# An antibody Fv against a winged helix-turn-helix regulator

The target is a winged helix-turn-helix transcriptional regulator from Desulfitobacteriaceae, possibly one domain of the full protein. Its site is mostly helical, with an adjoining loop and strands, and mixes hydrophobic and charged side chains. All structures were predicted, and every effect comes from comparing modelled interfaces, not from measurement.

Target: MITEDSKIIYKHMMTFMGLFHEKFVQPFRSELAPHSNLKKNHFKIINILFIEKTLTLTEISKALDIEKGSLTSLIDNLVEREMVIRSNDPNDRRKQLISLSPKGQEEMVRIIDFYIDKMSEYLERFEREEVKEFRSNLEKSVDFLKKL

Starting Fv: VH: QVQLPESGPRLVKPSETLSLTCSVSGESINRGYVEWTWIRQHPGKGLEWIGNINYRGHTIYSPSLKTRLTISIDTSKNQFYLRLNSATAADTAVYYCARVGVVPTFGGFPGDRTVVWGQGTTVTVSS VL: DIVMTQSPLSLPVTPGEPASISCRSSQSGPKSKYFSPFDWYLQKPGQSPQLLIYLASFRASGVPDRFSGSGSGTYFTLKISRVEAEDVGVYYCMQEIQHIPTFGQGTKVEIK

Modelled complex:
Amino acid sequence: MITEDSKIIYKHMMTFMGLFHEKFVQPFRSELAPHSNLKKNHFKIINILFIEKTLTLTEISKALDIEKGSLTSLIDNLVEREMVIRSNDPNDRRKQLISLSPKGQEEMVRIIDFYIDKMSEYLERFEREEVKEFRSNLEKSVDFLKKL
Amino acid sequence: QVQLPESGPRLVKPSETLSLTCSVSGESINRGYVEWTWIRQHPGKGLEWIGNINYRGHTIYSPSLKTRLTISIDTSKNQFYLRLNSATAADTAVYYCARVGVVPTFGGFPGDRTVVWGQGTTVTVSS
Amino acid sequence: DIVMTQSPLSLPVTPGEPASISCRSSQSGPKSKYFSPFDWYLQKPGQSPQLLIYLASFRASGVPDRFSGSGSGTYFTLKISRVEAEDVGVYYCMQEIQHIPTFGQGTKVEIK
């Protein structure tokens, strides 16, 4: 009984992720990403730094599952492009602290605006009440997952 | 669920060190996406952010307090700490600890912001 | 330091009426069509502060629909569409443009 619910919930979550990728991630890659000088892993780094503000190289490597050698090269490139700032941890000189620059923050804002604009495009043809119901259902689902 | 009681001496003499403990219950302090934060409120005045620390020990300090300020964390005790050296009467305030977090999201879009405050403890700096 | 200036500092209200509080930042944040790194907090009498609005316009979990935030650049507004008695307290805006938050002075909202 609980196993049947688990199976159905998992299927819907995987389907939701697939649809999000098709409707949002693919257009981002085709419409916005080619106009930047940034690669896929650069965007991943910028994203996590926007949320976490400051991370060590080791923390980024673990969170994004990027090998440290490759990550060092990516971070060096982002510093050269003035997208991130590197500093030393005053409590542990062996640790490098990585954060977004003002330019990196602006790029992240551009990405988020793109996603919201894309959602607005999709929602234009739907009735307002249907959109409100979808918003409410998402809210309930997110609230449930926060309990886990 | 998450609670953050503040504790420590309520009276501190001038030039001594103000020391406070925030004890976190209902959640492990050893987690990402949270800034374990100190904020104070001076008598009859507004809020002043002091600084924060994450579970790995990385700190950010208010520039006005930086030279006197140490924030530290002990994940095994589920606690984080405030030390403010060379206390003066200007440091008299209600001190709050807070859990400032964001729900992680896929793709870097900002998640729900969550902030839980302790109930506050009054510290008086007076001879 | 980025200075946040609130207006008004005192706001007497009648329950059922709308209320509006503004906040001006000495510096602009990153340009966005939809959000900025500005929060609103409420401290009810005898309580710790609580988050109302984050990123200028997103309501925190559990915050009633009568609260809304808006603004961009250096000017931000918190609106309460119909004030209730439980809404009294001190409202603070806060910026996080450069990772070091600063608060406005507070706006005391109280019943006339």
């Amino acid at each position: 009984m609980i196993t049947e619910d688990s199976k159905i919930i998992y299927k819907h979550m995987m389907t939701f992720m697939g649809l999000f990728h098709e409707k949002f991630v693919q257009p981002f890659r085709s419409e916005l990403a080619p106009h930047s000088n940034l690669k896929k892993n650069h965007f991943k780094i910028i994203n996590i730094l926007f949320i976490e503000k400051t991370l060590t190289l080791t923390e980024i490597s673990k969170a994004l599952d990027i090998e440290k050698g490759s990550l060092t090269s990516l971070i060096d490139n982002l510093v050269e492009r003035e997208m991130v700032i590197r500093s030393n941890d005053p409590n542990d000189r062996r640790k490098q602290l990585i954060s977004l620059s003002p330019k990196g923050q602006e790029e992240m804002v551009r990405i988020i605006d793109f996603y919201i604009d894309k959602m607005s495009e999709y929602l234009e043809r739907f009735e307002r009440e249907e959109v409100k119901e979808f918003r409410s259902n998402l809210e309930k689902s997110v609230d449930f997952l926060k309990k886990l | 669920q998450v609670q953050l009681p503040e504790s420590g001496p309520r009276l501190v003499k001038p030039s001594e060190t103000l020391s406070l403990t925030c004890s976190v219950s209902g959640e492990s302090i050893n987690r990402g996406y949270v800034e374990w934060t100190w904020i104070r409120q001076h008598p009859g005045k507004g809020l002043e952010w002091i600084g924060n620390i994450n579970y790995r020990g990385h700190t950010i300090y208010s520039p006005s307090l930086k030279t006197r300020l140490t924030i530290s964390i002990d994940t095994s005790k589920n606690q984080f700490y405030l030390r403010l050296n060379s206390a003066t009467a200007a440091d008299t305030a209600v001190y709050y600890c807070a859990r400032v977090g964001v729900v992680p999201t896929f793709g870097g879009f900002p998640g729900d912001r969550t902030v839980v405050w302790g109930q506050g403890t009054t510290v008086t700096v007076s001879s | 330091d980025i200075v946040m200036t609130q207006s008004p500092l005192s706001l007497p209200v009648t329950p059922g009426e709308p209320a509006s509080i503004s906040c001006r930042s000495s510096q602009s944040g990153p340009k966005s069509k939809y959000f900025s790194p500005f929060d609103w907090y409420l401290q009810k009498p005898g309580q710790s502060p609580q988050l109302l609005i984050y990123l200028a316009s997103f309501r925190a979990s559990g915050v009633p629909d009568r609260f809304s935030g808006s603004g961009s650049g250096t000017y931000f507004t918190l609106k309460i569409s119909r004030v209730e008695a439980e809404d009294v307290g001190v409202y603070y805006c806060m910026q996080e443009i450069q990772h070091i938050p600063t608060f406005g002075q507070g706006t005391k909202v109280e019943i006339k």

Numbering is sequential along each chain. Binder residues are marked VH or VL, and unmarked residues belong to the target.

In the starting model, CDR-L1 lay along the helix bearing V109, I112, D113, I116 and D117. VH E35 and VL E96 formed salt bridges with K53, VH R56 with E59, and VH D112 with K146.

## VH R56K and VL Y34R

Computed binding went down with VH R56K and VL Y34R. In CDR-H2, the lysine lost the salt bridge to E59. In CDR-L1, the tyrosine had rested against D113, I116 and D117, hydrogen-bonding to D117; arginine kept the I116 contact and paired with both aspartates. These new charge pairs may not have compensated for what was lost.

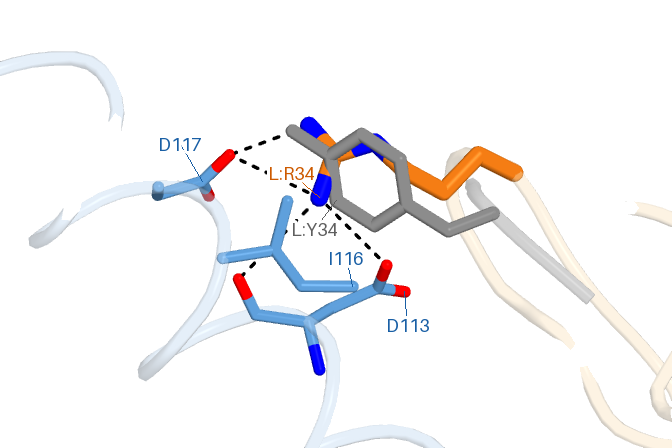
VL Y34R beside D113, I116 and D117, with the old side chain gray, the new one orange and target residues blue. In every panel, a dashed line is a polar contact in that particular model; the text counts only contacts that most of the models share.

## VH F109N and VL K33N

The mutant carrying VH F109N and VL K33N was predicted to bind worse. The CDR-H3 phenylalanine had leaned on I112, which the small, polar asparagine only grazed. VL N33 kept the backbone hydrogen bond to D113 but lost the lysine's salt bridge to D117. Either loss could explain the result.

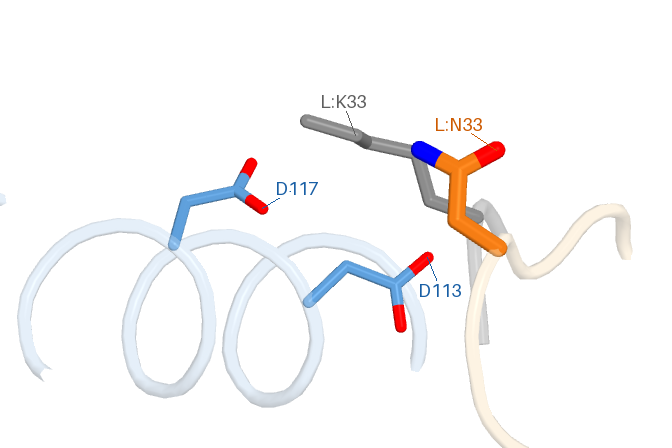
VL K33N with D113 and D117.

## VL Y34M and F35V

Together, VL Y34M and F35V were predicted to be neutral. Methionine retained only the I116 contact, while valine met V109 and I112 as phenylalanine had. VL F58 also reached I116, so hydrophobic contact may have offset the lost hydrogen bond to D117. The changes were not kept.

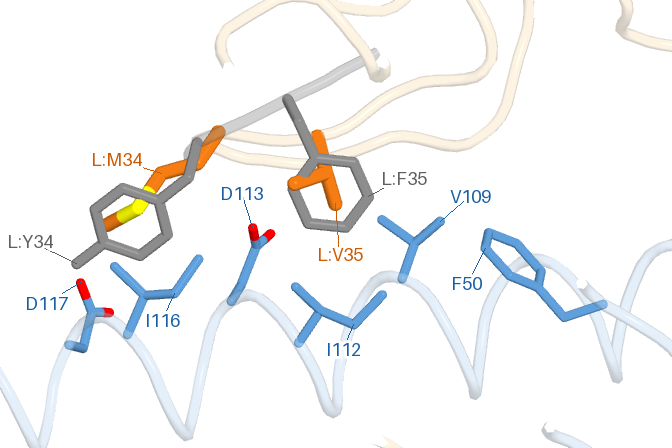
VL Y34M and F35V near V109, I112, D113, I116 and D117.

## VH G108L and VL Y34S

Combining VH G108L with VL Y34S was predicted to be deleterious. Leucine reached I111 and Y115 from a CDR-H3 position where glycine had made only faint contacts. Serine hydrogen-bonded to D113 and touched I116 but lost D117. The missing ring or a less flexible CDR-H3 may have been responsible.

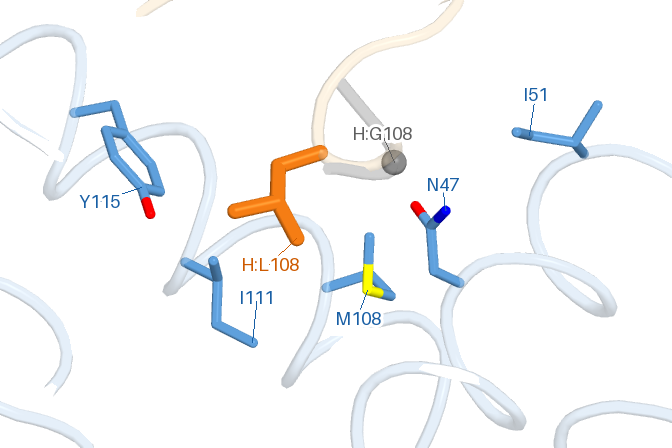
VH G108L among N47, I51, M108, I111 and Y115.

## VH G32Y and VL Y34L

With VH G32Y and VL Y34L, computed binding fell sharply. The new CDR-H1 tyrosine only skimmed E52, as glycine had. Leucine lay against I112 and I116 but left both aspartates. Methionine had left them too without a net penalty, so that loss alone hardly explains so large a drop.

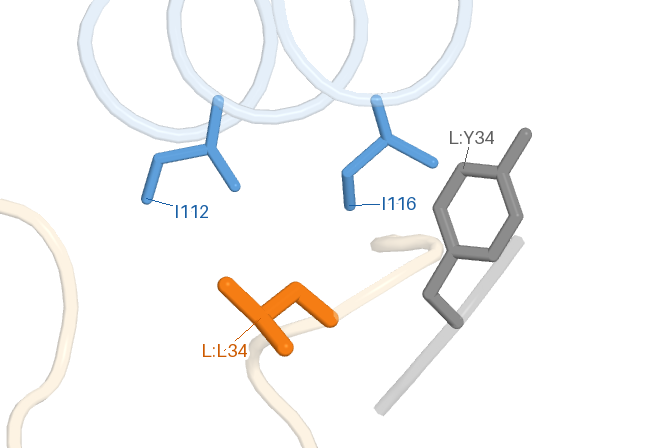
VL Y34L with I112 and I116, the old binder overlaid on the new pose.

## VH G107S and VL S32N

VH G107S with VL S32N lowered computed binding. The CDR-H3 glycine's backbone hydrogen bond to N47 gave way to a serine contact with Y115. In CDR-L1, asparagine touched V109 in place of serine's hydrogen bond to D113. Trading two hydrogen bonds for simple contacts was a plausible cost.

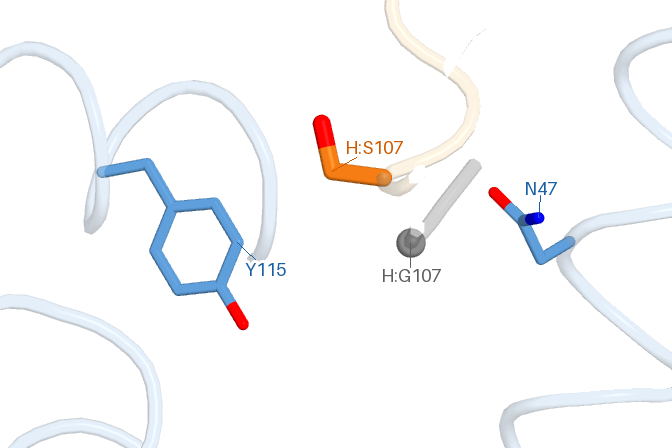
VH G107S with N47 and Y115.

## VL H99Q

VL H99Q left computed binding essentially unchanged. Glutamine preserved this CDR-L3 position's contact with K53 but not the hydrogen bond to Q105, suggesting that the bond contributed little. The starting Fv remained the best design so far.

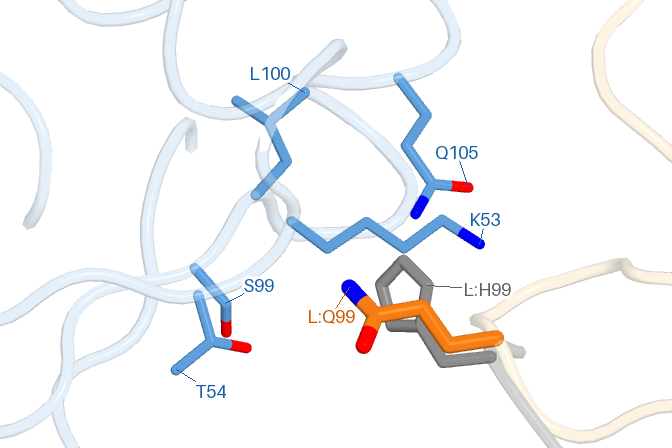
VL H99Q near K53, T54, S99, L100 and Q105.

## VL I97F

The VL I97F mutant was predicted to bind better and became the best design so far. Both side chains in this CDR-L3 position merely brushed Q105, so the contacts do not explain the gain.

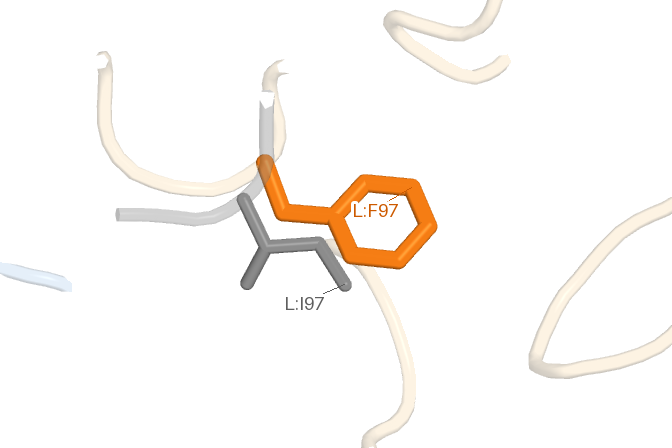
VL I97F, with no target residue near enough to draw.

## VH V102T and D112E

Computed binding went up with VH V102T and D112E, and both CDR-H3 changes were carried forward. Neither valine nor threonine held a steady target contact. The longer glutamate preserved the salt bridge to K146, and the backbone of VL K31 gained a hydrogen bond to E106. That bond may have helped, but neither change can be credited alone.

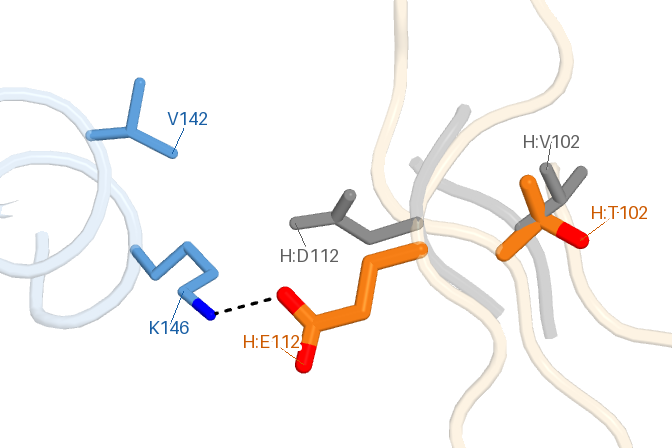
VH D112E and V102T, shown with V142 and K146.

## VL P30N

VL P30N was predicted to be neutral and was not retained. Asparagine settled against V109, which the CDR-L1 proline had by then only skirted. Meanwhile the bond from VL K31 to E106 disappeared, perhaps cancelling the gain.

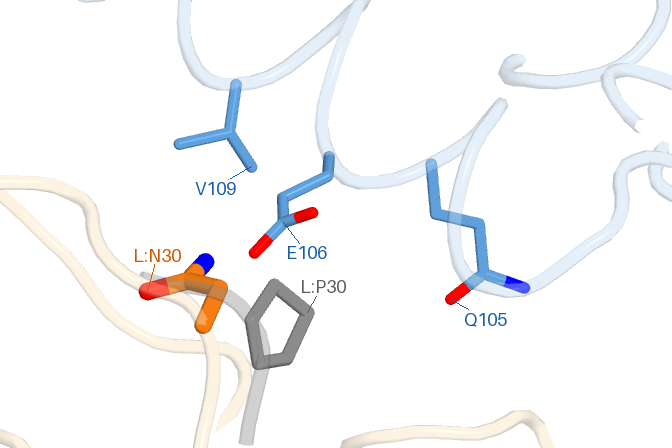
VL P30N beside Q105, E106 and V109.

## VH H58R and Y61H

The CDR-H2 changes VH H58R and Y61H made little difference to computed binding and were dropped. Arginine replaced histidine's hydrogen bond to E59 with a salt bridge, bonded to the T54 backbone and touched L97. With VH R56 already near E59, another positive charge may have added little. Neither residue at VH 61 engaged the target.

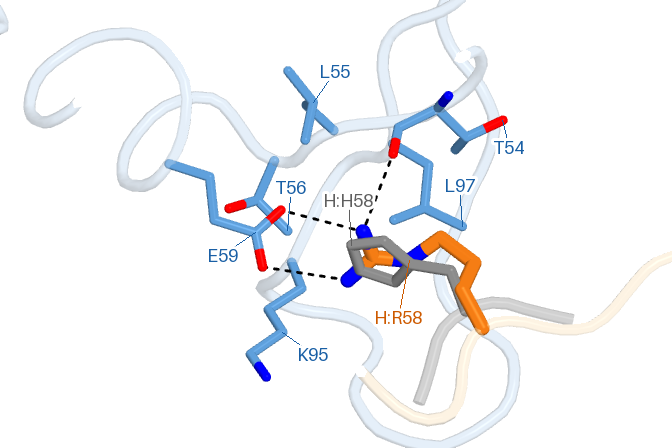
VH H58R with T54, L55, T56, E59, K95 and L97.

## VH G107A

Computed binding held steady with VH G107A, which was not kept. In the best design so far, this glycine no longer hydrogen-bonded to N47, and alanine's contact was similarly faint. There seemed to be room for a methyl group but little use for it.

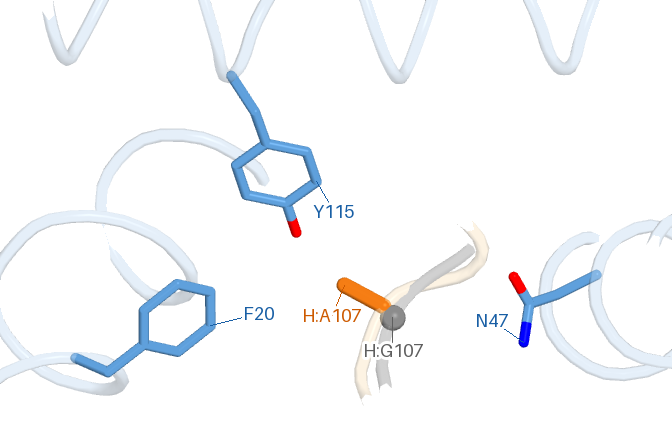
VH G107A near F20, N47 and Y115.

## VL G29K and F97G

Pairing VL G29K with F97G was predicted to be deleterious. Faint contacts from CDR-L1 to E106 and from CDR-L3 to Q105 vanished, as did the VL K31 hydrogen bond to E106. The result fits the earlier preference for phenylalanine at VL 97, although the lysine could also have been responsible.

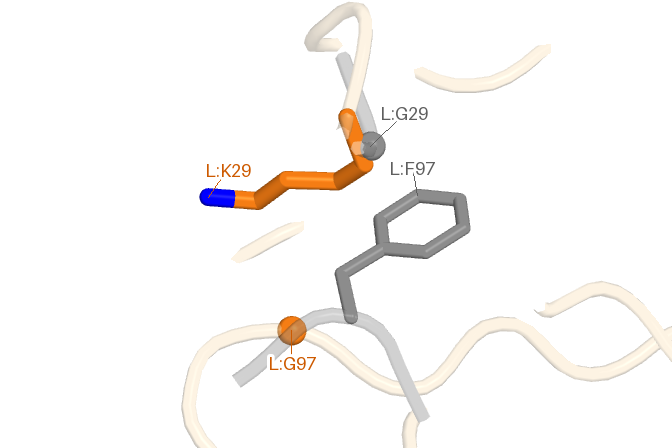
VL G29K and F97G, with no target residue close enough to show.

## VH V34A and VL P101Y

The mutant with VH V34A and VL P101Y was predicted to bind better, and both changes were kept. The CDR-H1 position stayed clear of the target. In CDR-L3, tyrosine hydrogen-bonded to K53, where proline had made no steady contact. VL P30 and VL Q98 gained contacts with Q105 and P102, respectively, and VH R113 no longer sat near the like-charged K53. A better setting for that lysine may have contributed.

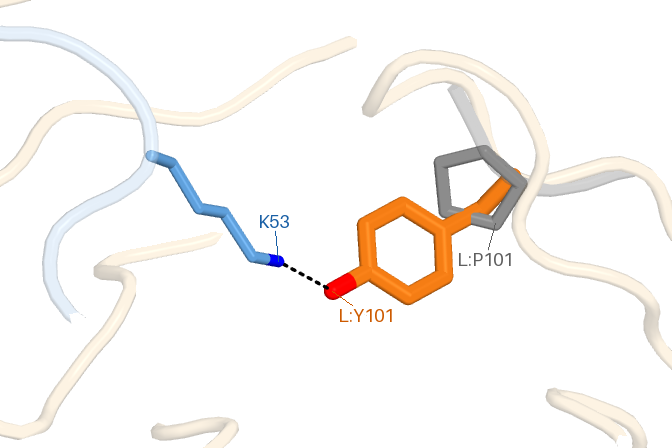
VL P101Y with K53.

## VL F35L and P37L

VL F35L and P37L raised computed binding and were carried forward. VL L35 preserved the contacts with V109 and I112, while VL L37 reached F50, Q105 and V109, which proline had not engaged. The pose shifted, bringing hydrogen bonds from VH Y33 and VH N54 to E52 but breaking the salt bridge between VH E35 and K53. Fuller coverage of the hydrophobic surface is a plausible explanation, though the leucines were tested only together.

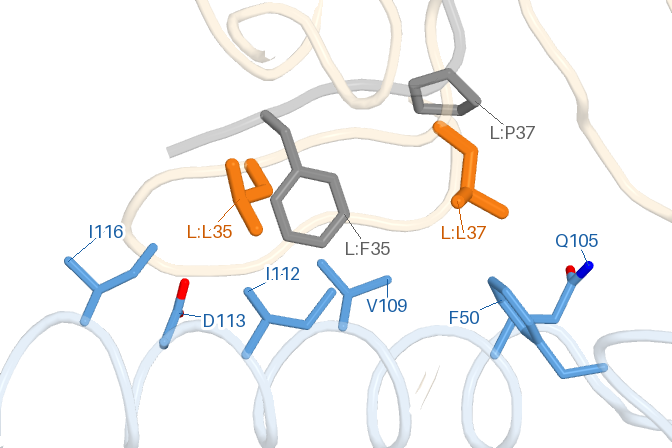
VL F35L and P37L against F50, Q105, V109, I112, D113 and I116.

## VH R56Y and VL L35I

Computed binding went down with VH R56Y and VL L35I. Tyrosine still touched L55 and E59 but could not form arginine's salt bridge, while isoleucine kept leucine's contacts with V109 and I112. Salt bridges regained at K53 and D117 did not rescue the mutant. As with VH R56K, losing the E59 pairing was a likely cause, but it was never isolated.

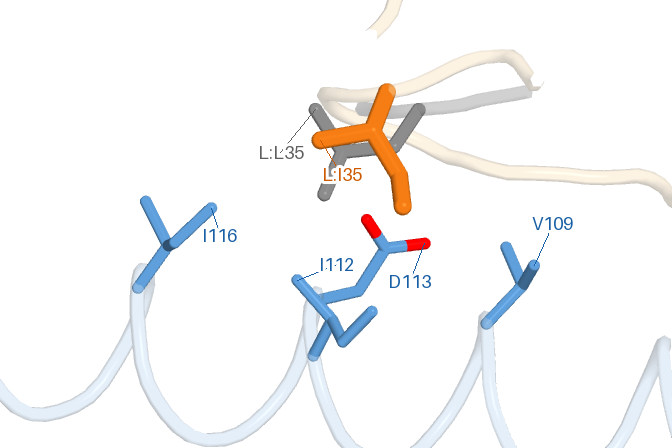
VL L35I with V109, I112, D113 and I116.

## The final design

The best design overall combined VH V34A, V102T and D112E with VL F35L, P37L, I97F and P101Y. It was predicted to bind far better than the starting Fv, with a confidently modelled interface.

Final Fv: VH: QVQLPESGPRLVKPSETLSLTCSVSGESINRGYAEWTWIRQHPGKGLEWIGNINYRGHTIYSPSLKTRLTISIDTSKNQFYLRLNSATAADTAVYYCARVGTVPTFGGFPGERTVVWGQGTTVTVSS VL: DIVMTQSPLSLPVTPGEPASISCRSSQSGPKSKYLSLFDWYLQKPGQSPQLLIYLASFRASGVPDRFSGSGSGTYFTLKISRVEAEDVGVYYCMQEFQHIYTFGQGTKVEIK

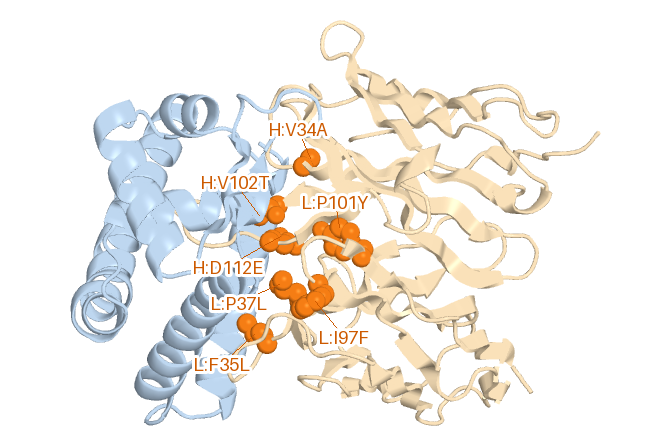
The final complex, with the target pale blue, the binder pale orange and side chains that differ from the start as orange spheres.

## What this target wants

The predictions favored hydrophobic cover for F50, V109, I112 and I116, supplied by VL L35, L37 and F58, with VH F109 and P110 covering V25, M108, I112 and Y115. Around that patch they favored polar partners: VL S32 and Y34 for D113 and D117, VL E96 for K53, VH E112 for K146 and VH R56 for E59. VH Y33 and N54 held the E52 region through backbone hydrogen bonds.

Phenylalanine was preferred at VL 97 despite minimal contact. Tyrosine at VL 101 belonged to a favorable pair, although its bond to K53 was absent from the final model.

The predictions argued against replacing VH R56, making VH F109 small and polar, or putting bulky residues at VH G32 and G108. Replacing VL Y34 was neutral at best. All these cautions rest on paired changes. Extra contacts or salt bridges alone did not reliably raise computed binding.